Interviewer: The target is a bacterial helix-turn-helix transcriptional regulator, with this sequence: MIRLVLNQYLDKKGITRYELSKRTGIRFQIVDNYYKNKVVRYDSDLLNRMCEALNCDITDLIEYQKDETP

The starting nanobody, numbered sequentially along its chain, is: QVQLQESGGGLVQPGGSLRLSCAASGLTFSLYDMGWFRQAPGKEREFVAMIDAGGSATDYADSVKGRFTISRDNGKNTVYLQMDSLKPEDTAVYYCAADKSSDDLVAPGMYFDSWGQGTQVTVSS

The two are predicted to dock like this:
Amino acid sequence: MIRLVLNQYLDKKGITRYELSKRTGIRFQIVDNYYKNKVVRYDSDLLNRMCEALNCDITDLIEYQKDETP
Amino acid sequence: QVQLQESGGGLVQPGGSLRLSCAASGLTFSLYDMGWFRQAPGKEREFVAMIDAGGSATDYADSVKGRFTISRDNGKNTVYLQMDSLKPEDTAVYYCAADKSSDDLVAPGMYFDSWGQGTQVTVSS
């Protein structure tokens, strides 16, 4: 399944959702939705803004995990 | 015009608690994200805590997580900061700030364009 790992990235780097919101111009509630994995349809402009502000690659923020069946 | 008035600061011993209040007027309070910032002498103002207009999204600086709690009462147009387990490094002037919420995904410009005058919190033994 595809999932956001923005929460792990921000927590590891010690970056608040406030700081990311300020850097990207993305509204705080929207950043929080991405952080909490409440988003089903991903906005490419928002993801681009996040990668640029964090100086990271998209693979740092989103991942594909194959289904977990034994 | 938006006016923000902080209160509740004071002198407290390490390990103690304080509750800051910020009364807001001149705004439709339920449409504003609210935040607390602090500035120690000779240092840059730093983020402490933020709560969105709806009250469901909160965030904290790492240095205060688990010790500080932001809340809001839209019926009283007031945002609060409960500060527990206070440390000498929490000594600062604490500022309340407000930013109008928007339905837009992106809003260019500076966040938090309305500020209070601040309240002094001093933690020392």

Designer: Every structure and binding outcome here is a computed prediction, with no assay behind it.

Interviewer: What does S56P do in the binder's CDR2?

Designer: It is predicted to impair binding. Ser56 only grazes the target's Lys36, and with proline the model cannot place the binder reliably. So faint a contact explains little, though proline may constrain the loop awkwardly.

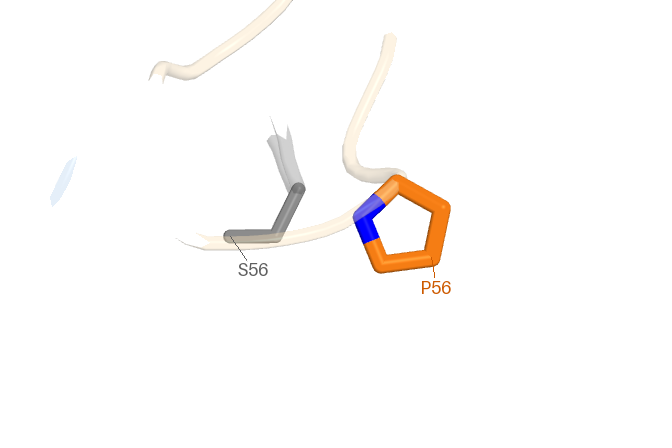
S56P has no target residue near enough to draw; close-ups show old side chains in gray, new ones in orange and target residues in blue. Dashes in these pictures mark polar contacts in a single prediction; some don't hold up in repeat predictions, and the text doesn't count them.

Interviewer: And K100G, in CDR3?

Designer: Predicted affinity falls. Lys100 hydrogen-bonds through its backbone to the target's Arg27. Glycine could do that too, yet no dependable pose emerges, perhaps because it makes the loop too flexible.

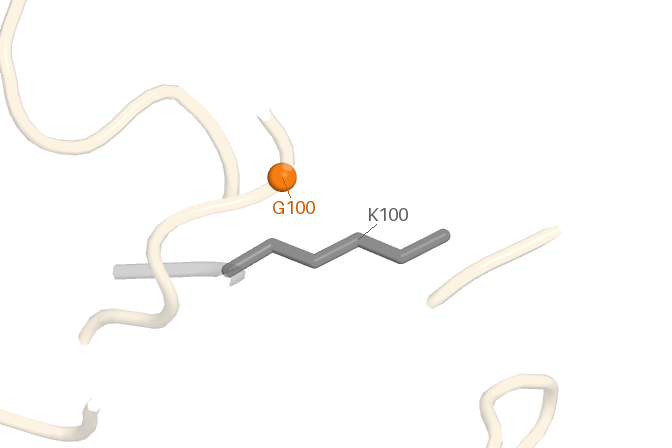
K100G, with no target residue close enough to show.

Interviewer: What about S102D with A107E, both in CDR3?

Designer: This variant is predicted to bind more tightly and becomes the incumbent. Position 102 just brushes the target's Arg27 before and after. Ala107 has a backbone hydrogen bond with the target's Gly25 and rests against Arg27, whereas Glu107 merely skims Gly25.

Other contacts shift. The binder's Asp33 gains a salt bridge to Arg27, Ser101 meets that arginine, and Ser56 hydrogen-bonds to the target's Gln29. The binder's Leu105 loses its hold on Arg27 and Ile30, and Val106 leaves Ile26. Added negative charge may suit this arginine-bearing surface, but neither edit can be credited alone.

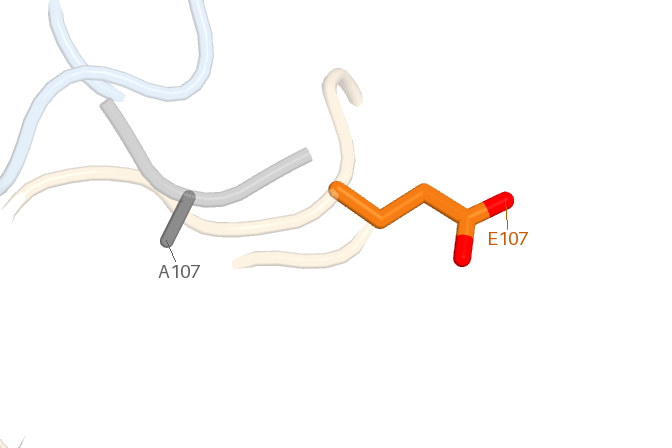
A107E, with the old binder laid onto the new pose and no target residue within drawing range.

Interviewer: How do D99A and Y111H fare, again in CDR3?

Designer: They are predicted to be very harmful, leaving the docking uncertain. In the incumbent, Asp99 forms a salt bridge with the target's Arg27. Tyr111 lies against the target's Tyr18, Ser21, Arg27 and Phe28, hydrogen-bonding to Arg27 and the Phe28 backbone. Alanine has no charge and histidine has less reach, so either could be responsible.

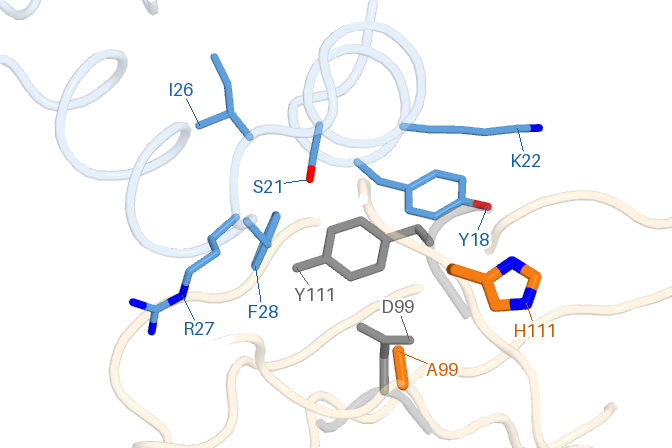
Y111H and D99A, with target residues including Tyr18, Ser21, Arg27 and Phe28.

Interviewer: Suppose the edits are D99S and E107G?

Designer: That pair is predicted to bind more weakly. Ser99 gives up the salt bridge and finds no steady partner, while Gly107 restores the backbone bond with the target's Gly25. The binder's Ser56, Asp59 and Asp102 pick up contacts, but Asp33 and Lys100 lose their bonds to Arg27, and Ser56 its bond to Gln29. A looser grip on the arginine may outweigh the gains.

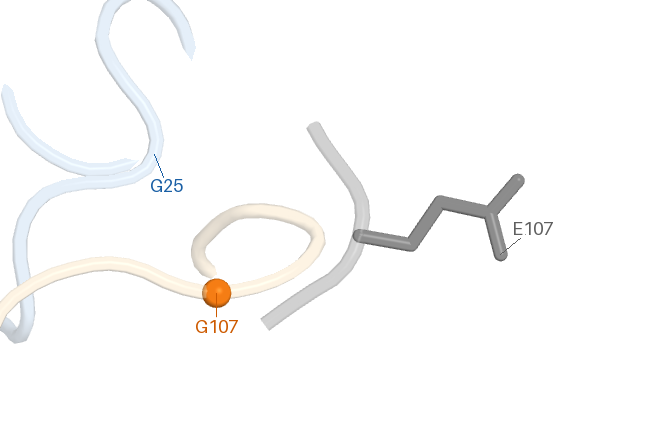
E107G beside the target's Gly25, with the old binder laid onto the new pose.

Interviewer: What happens with I51R in CDR2 plus Y111N?

Designer: Predicted affinity drops steeply, and no trustworthy complex forms. The binder's Ile51 hardly reaches the target's Phe28, while Tyr111 is extensively engaged. Losing its ring is a plausible cause, though arginine at 51 could also disturb the nanobody's fold.

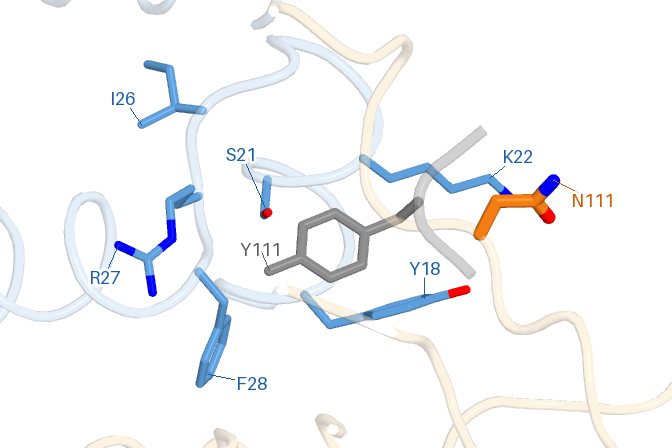
Y111N, shown with the target's Tyr18, Ser21, Arg27, Phe28 and neighbors.

Interviewer: And V106F by itself, in CDR3?

Designer: It is predicted to improve binding, so it joins the incumbent. Val106 touches only the target's Gly25, with which it shares a backbone hydrogen bond. Phe106 keeps that bond and spreads across Lys22, Gly25, Ile26 and Arg27. Glycine's lack of a side chain probably leaves room for a flat ring, and the extra coverage seems to outweigh the binder's Ser101 and Tyr111 losing their packing against Arg27.

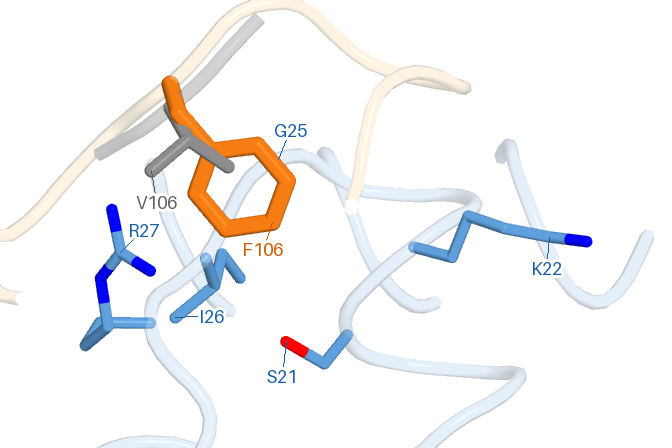
V106F with the target's Ser21, Lys22, Gly25, Ile26 and Arg27.

Interviewer: How about T58Q in CDR2 together with D99S?

Designer: Predicted affinity rises, and both edits are carried forward. Gln58 keeps threonine's backbone hydrogen bond to the target's Arg17. Ser99 replaces the salt bridge to Arg27 with a hydrogen bond. The binder's Tyr111 settles against Arg27 again, although it and Phe106 lose touch with the target's Lys22.

These contacts don't clearly explain the gain. D99S also appears in the weaker variant with E107G, where serine has no partner, so its effect may depend on its surroundings.

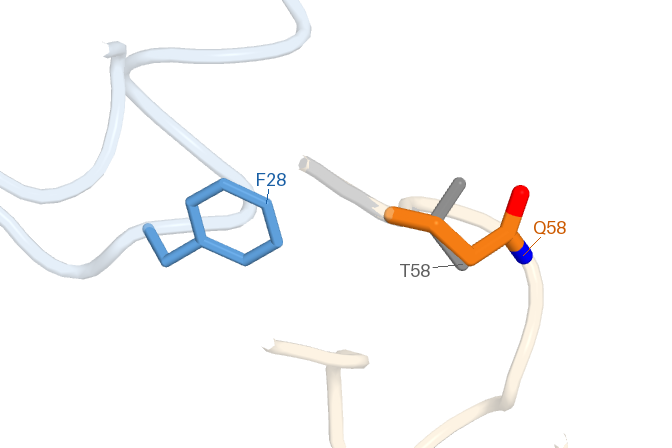
T58Q, with the target's Phe28.

Interviewer: What comes of A57T in CDR2 and P108L in CDR3?

Designer: The variant is predicted to bind much more weakly, with no reliable pose. Ala57 sits against the target's Phe28 and Asp32, and Pro108 against its Thr24 and Gly25. Branched threonine might crowd the first site, or leucine might relax a turn that proline holds.

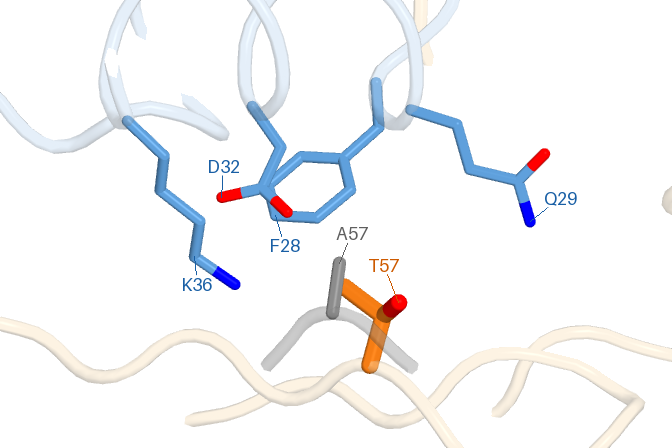
A57T among the target's Phe28, Gln29, Asp32 and Lys36.

Interviewer: And D52E in CDR2 with Y111W?

Designer: Together they are predicted to impair binding severely. The binder's Glu52 keeps aspartate's contact with the target's Phe28 and adds Gln29. Trp111 still meets Tyr18, Ser21 and Phe28, but loses Arg27 and the hydrogen bond to the Phe28 backbone. The binder's Ser99, Lys100 and Asp103 also lose their bonds to Arg27, though Ser101 now touches it. A bulkier ring without the hydroxyl may unsettle this network, but D52E could contribute.

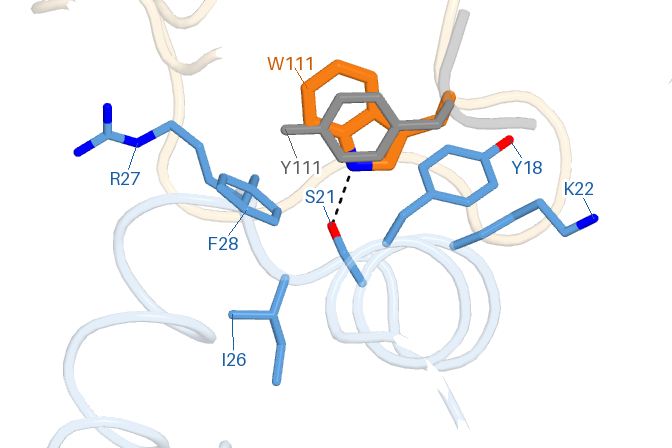
Y111W, with target residues including Tyr18, Ser21, Arg27 and Phe28.

Interviewer: What does Y111V do alone?

Designer: Predicted affinity falls sharply, and the binder's placement becomes doubtful. This isolates position 111. Valine is too short to span the target's Tyr18, Ser21, Arg27 and Phe28, and has no hydroxyl. Taken with the histidine, asparagine and tryptophan variants, it suggests the site suits tyrosine's particular shape and hydrogen bonding.

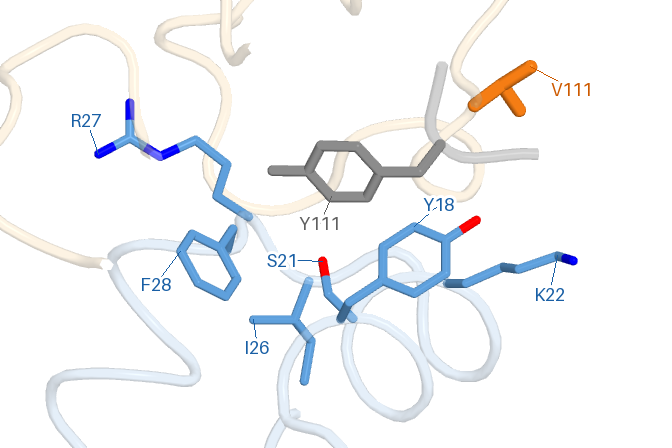
Y111V, shown with the target's Tyr18, Ser21, Arg27, Phe28 and neighbors.

Interviewer: And next door in CDR3, F112S?

Designer: That is predicted to be highly harmful. Phe112 rests against the target's Tyr18, as do the binder's Phe37, Phe47, Met50 and Tyr111. With serine, the model finds no convincing arrangement. A small polar residue probably leaves a gap in this hydrophobic cradle.

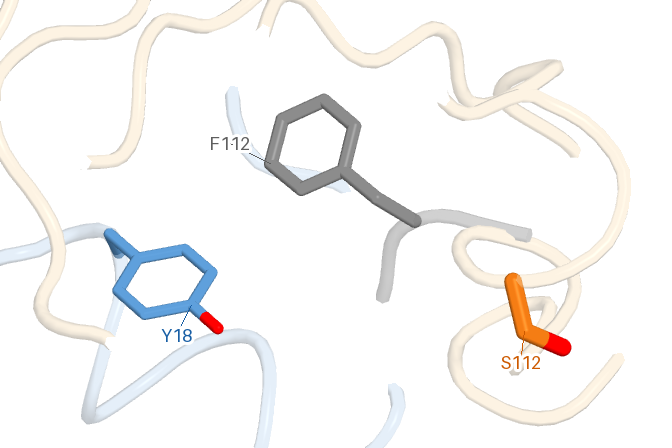
F112S near the target's Tyr18, with the variant laid onto the earlier design's pose.

Interviewer: What about D33P in CDR1 with D59Y in CDR2?

Designer: They are predicted to weaken binding greatly, and the pose is unresolved. The binder's Asp33 by now only skims the target's Arg27 and Phe28. Asp59, however, forms a salt bridge with Arg17, hydrogen-bonds to the backbone of Arg17 and Tyr18, and touches Phe28. Neutral, bulky tyrosine is unlikely to replace that, though proline at 33 may do its own damage.

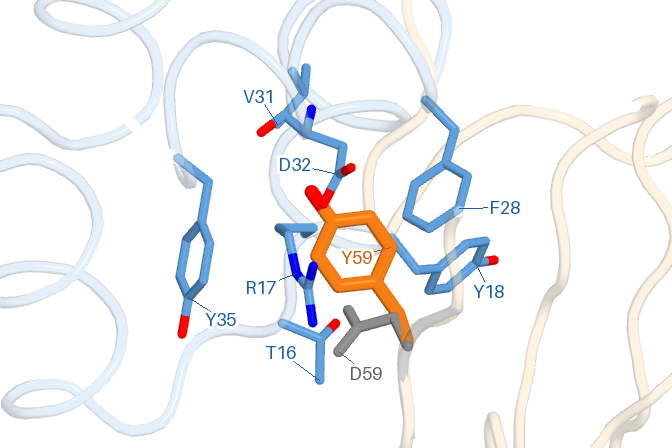
D59Y with target residues including Arg17, Tyr18 and Phe28, the variant laid onto the earlier design's pose.

Interviewer: How does D52K fare with D103F in CDR3?

Designer: Predicted affinity plunges, with no credible docking. The binder's Asp52 lies against the target's Phe28, and Asp103 bonds to Arg27 through its backbone. Removing both acids and adding a lysine may be unfavorable facing a positively charged patch, but the edits' effects cannot be separated.

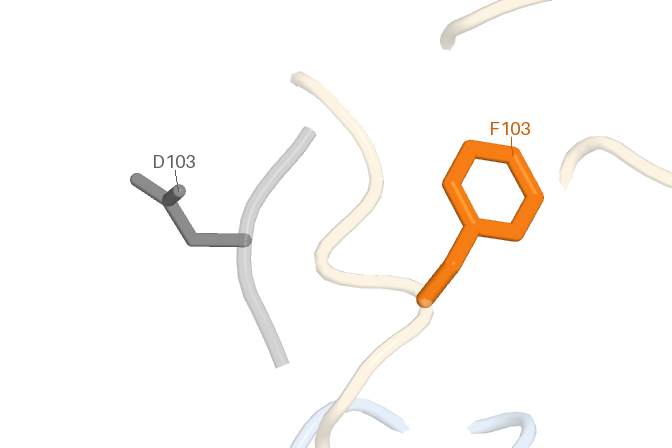
D103F, with the variant laid onto the earlier design's pose and no target residue near enough to draw.

Interviewer: And S56D with F106I?

Designer: The pair is predicted to be harmless, with binding about unchanged, so the incumbent stays. Asp56 loses serine's hydrogen bond to the target's Gln29 and only brushes Gln29 and Lys36. Ile106 retains the backbone bond and contact with Gly25 but gives up Ile26 and Arg27, while the binder's Ser101 moves against Arg27. The contacts don't explain the tie, but it suggests the ring at 106 is not indispensable.

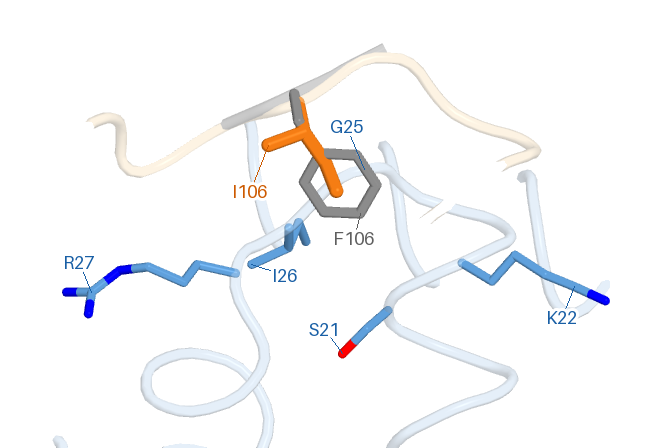
F106I with the target's Ser21, Lys22, Gly25, Ile26 and Arg27.

Interviewer: What do F106L and P108K do?

Designer: They are predicted to impair binding. Leu106 holds only the target's Gly25, as isoleucine does, and the binder's Ser101 again meets Arg27. Lys108 trades proline's Gly25 contact for Arg23, keeps Thr24, and brings positive charge close to the target's Arg49. Since similar losses at 106 are tolerated in the isoleucine variant, repulsion or the missing proline seems the likelier cause.

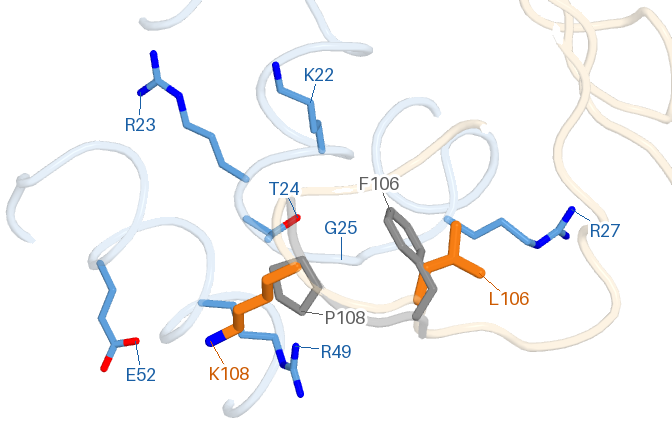
P108K and F106L, with target residues including Arg23, Thr24, Gly25 and Arg49.

Interviewer: And L105V with P108R, both in CDR3?

Designer: This variant is predicted to bind far more weakly. Leu105 nestles against the target's Ile26 and Arg49, which shorter valine scarcely reaches. Arg108 touches the target's Arg23 and Thr24, hydrogen-bonds to the Thr24 backbone and forms a salt bridge with the target's Glu52, but it also approaches Arg49. The binder's Ser56 loses its bond to Gln29. The new bonds apparently cannot offset some mix of lost packing, repulsion and lost rigidity.

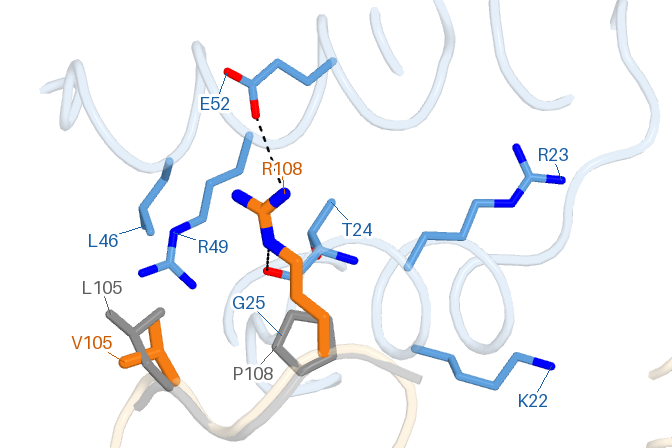
P108R and L105V, with target residues including Thr24, Leu46, Arg49 and Glu52.

Interviewer: Which design is best overall?

Designer: The incumbent carrying T58Q, D99S, S102D, V106F and A107E. It is predicted to bind much more tightly than the start, with a confidently modelled interface. Its sequence is: QVQLQESGGGLVQPGGSLRLSCAASGLTFSLYDMGWFRQAPGKEREFVAMIDAGGSAQDYADSVKGRFTISRDNGKNTVYLQMDSLKPEDTAVYYCAASKSDDDLFEPGMYFDSWGQGTQVTVSS

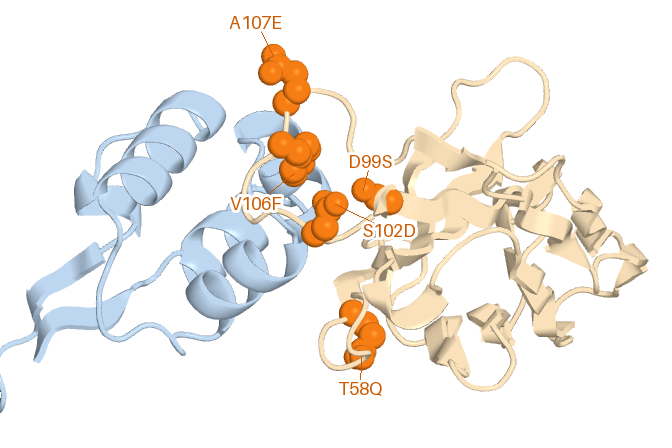
The final complex, with the target pale blue, the binder pale orange and side chains that differ from the start as orange spheres.

Interviewer: What does this target want from a binder?

Designer: The predictions favor an aromatic, hydrophobic cradle around the target's Tyr18, built from the binder's Phe37, Phe47, Met50, Tyr111 and Phe112. Single edits support the last two most firmly, and Tyr111 also hydrogen-bonds to the target's Phe28 backbone. They favor a CDR3 that engages the target's Arg27 through Ser99 and the backbone at 100, 103 and 104, and a large hydrophobic residue at 106, with phenylalanine preferred to valine, over the target's Gly25.

Paired edits argue more tentatively for keeping Asp59 facing the target's Arg17, small Ala57, Leu105 and Pro108. The predictions disfavor replacing Tyr111, shrinking Phe112, proline at 56 and glycine at 100, and probably added positive charge near the target's arginines.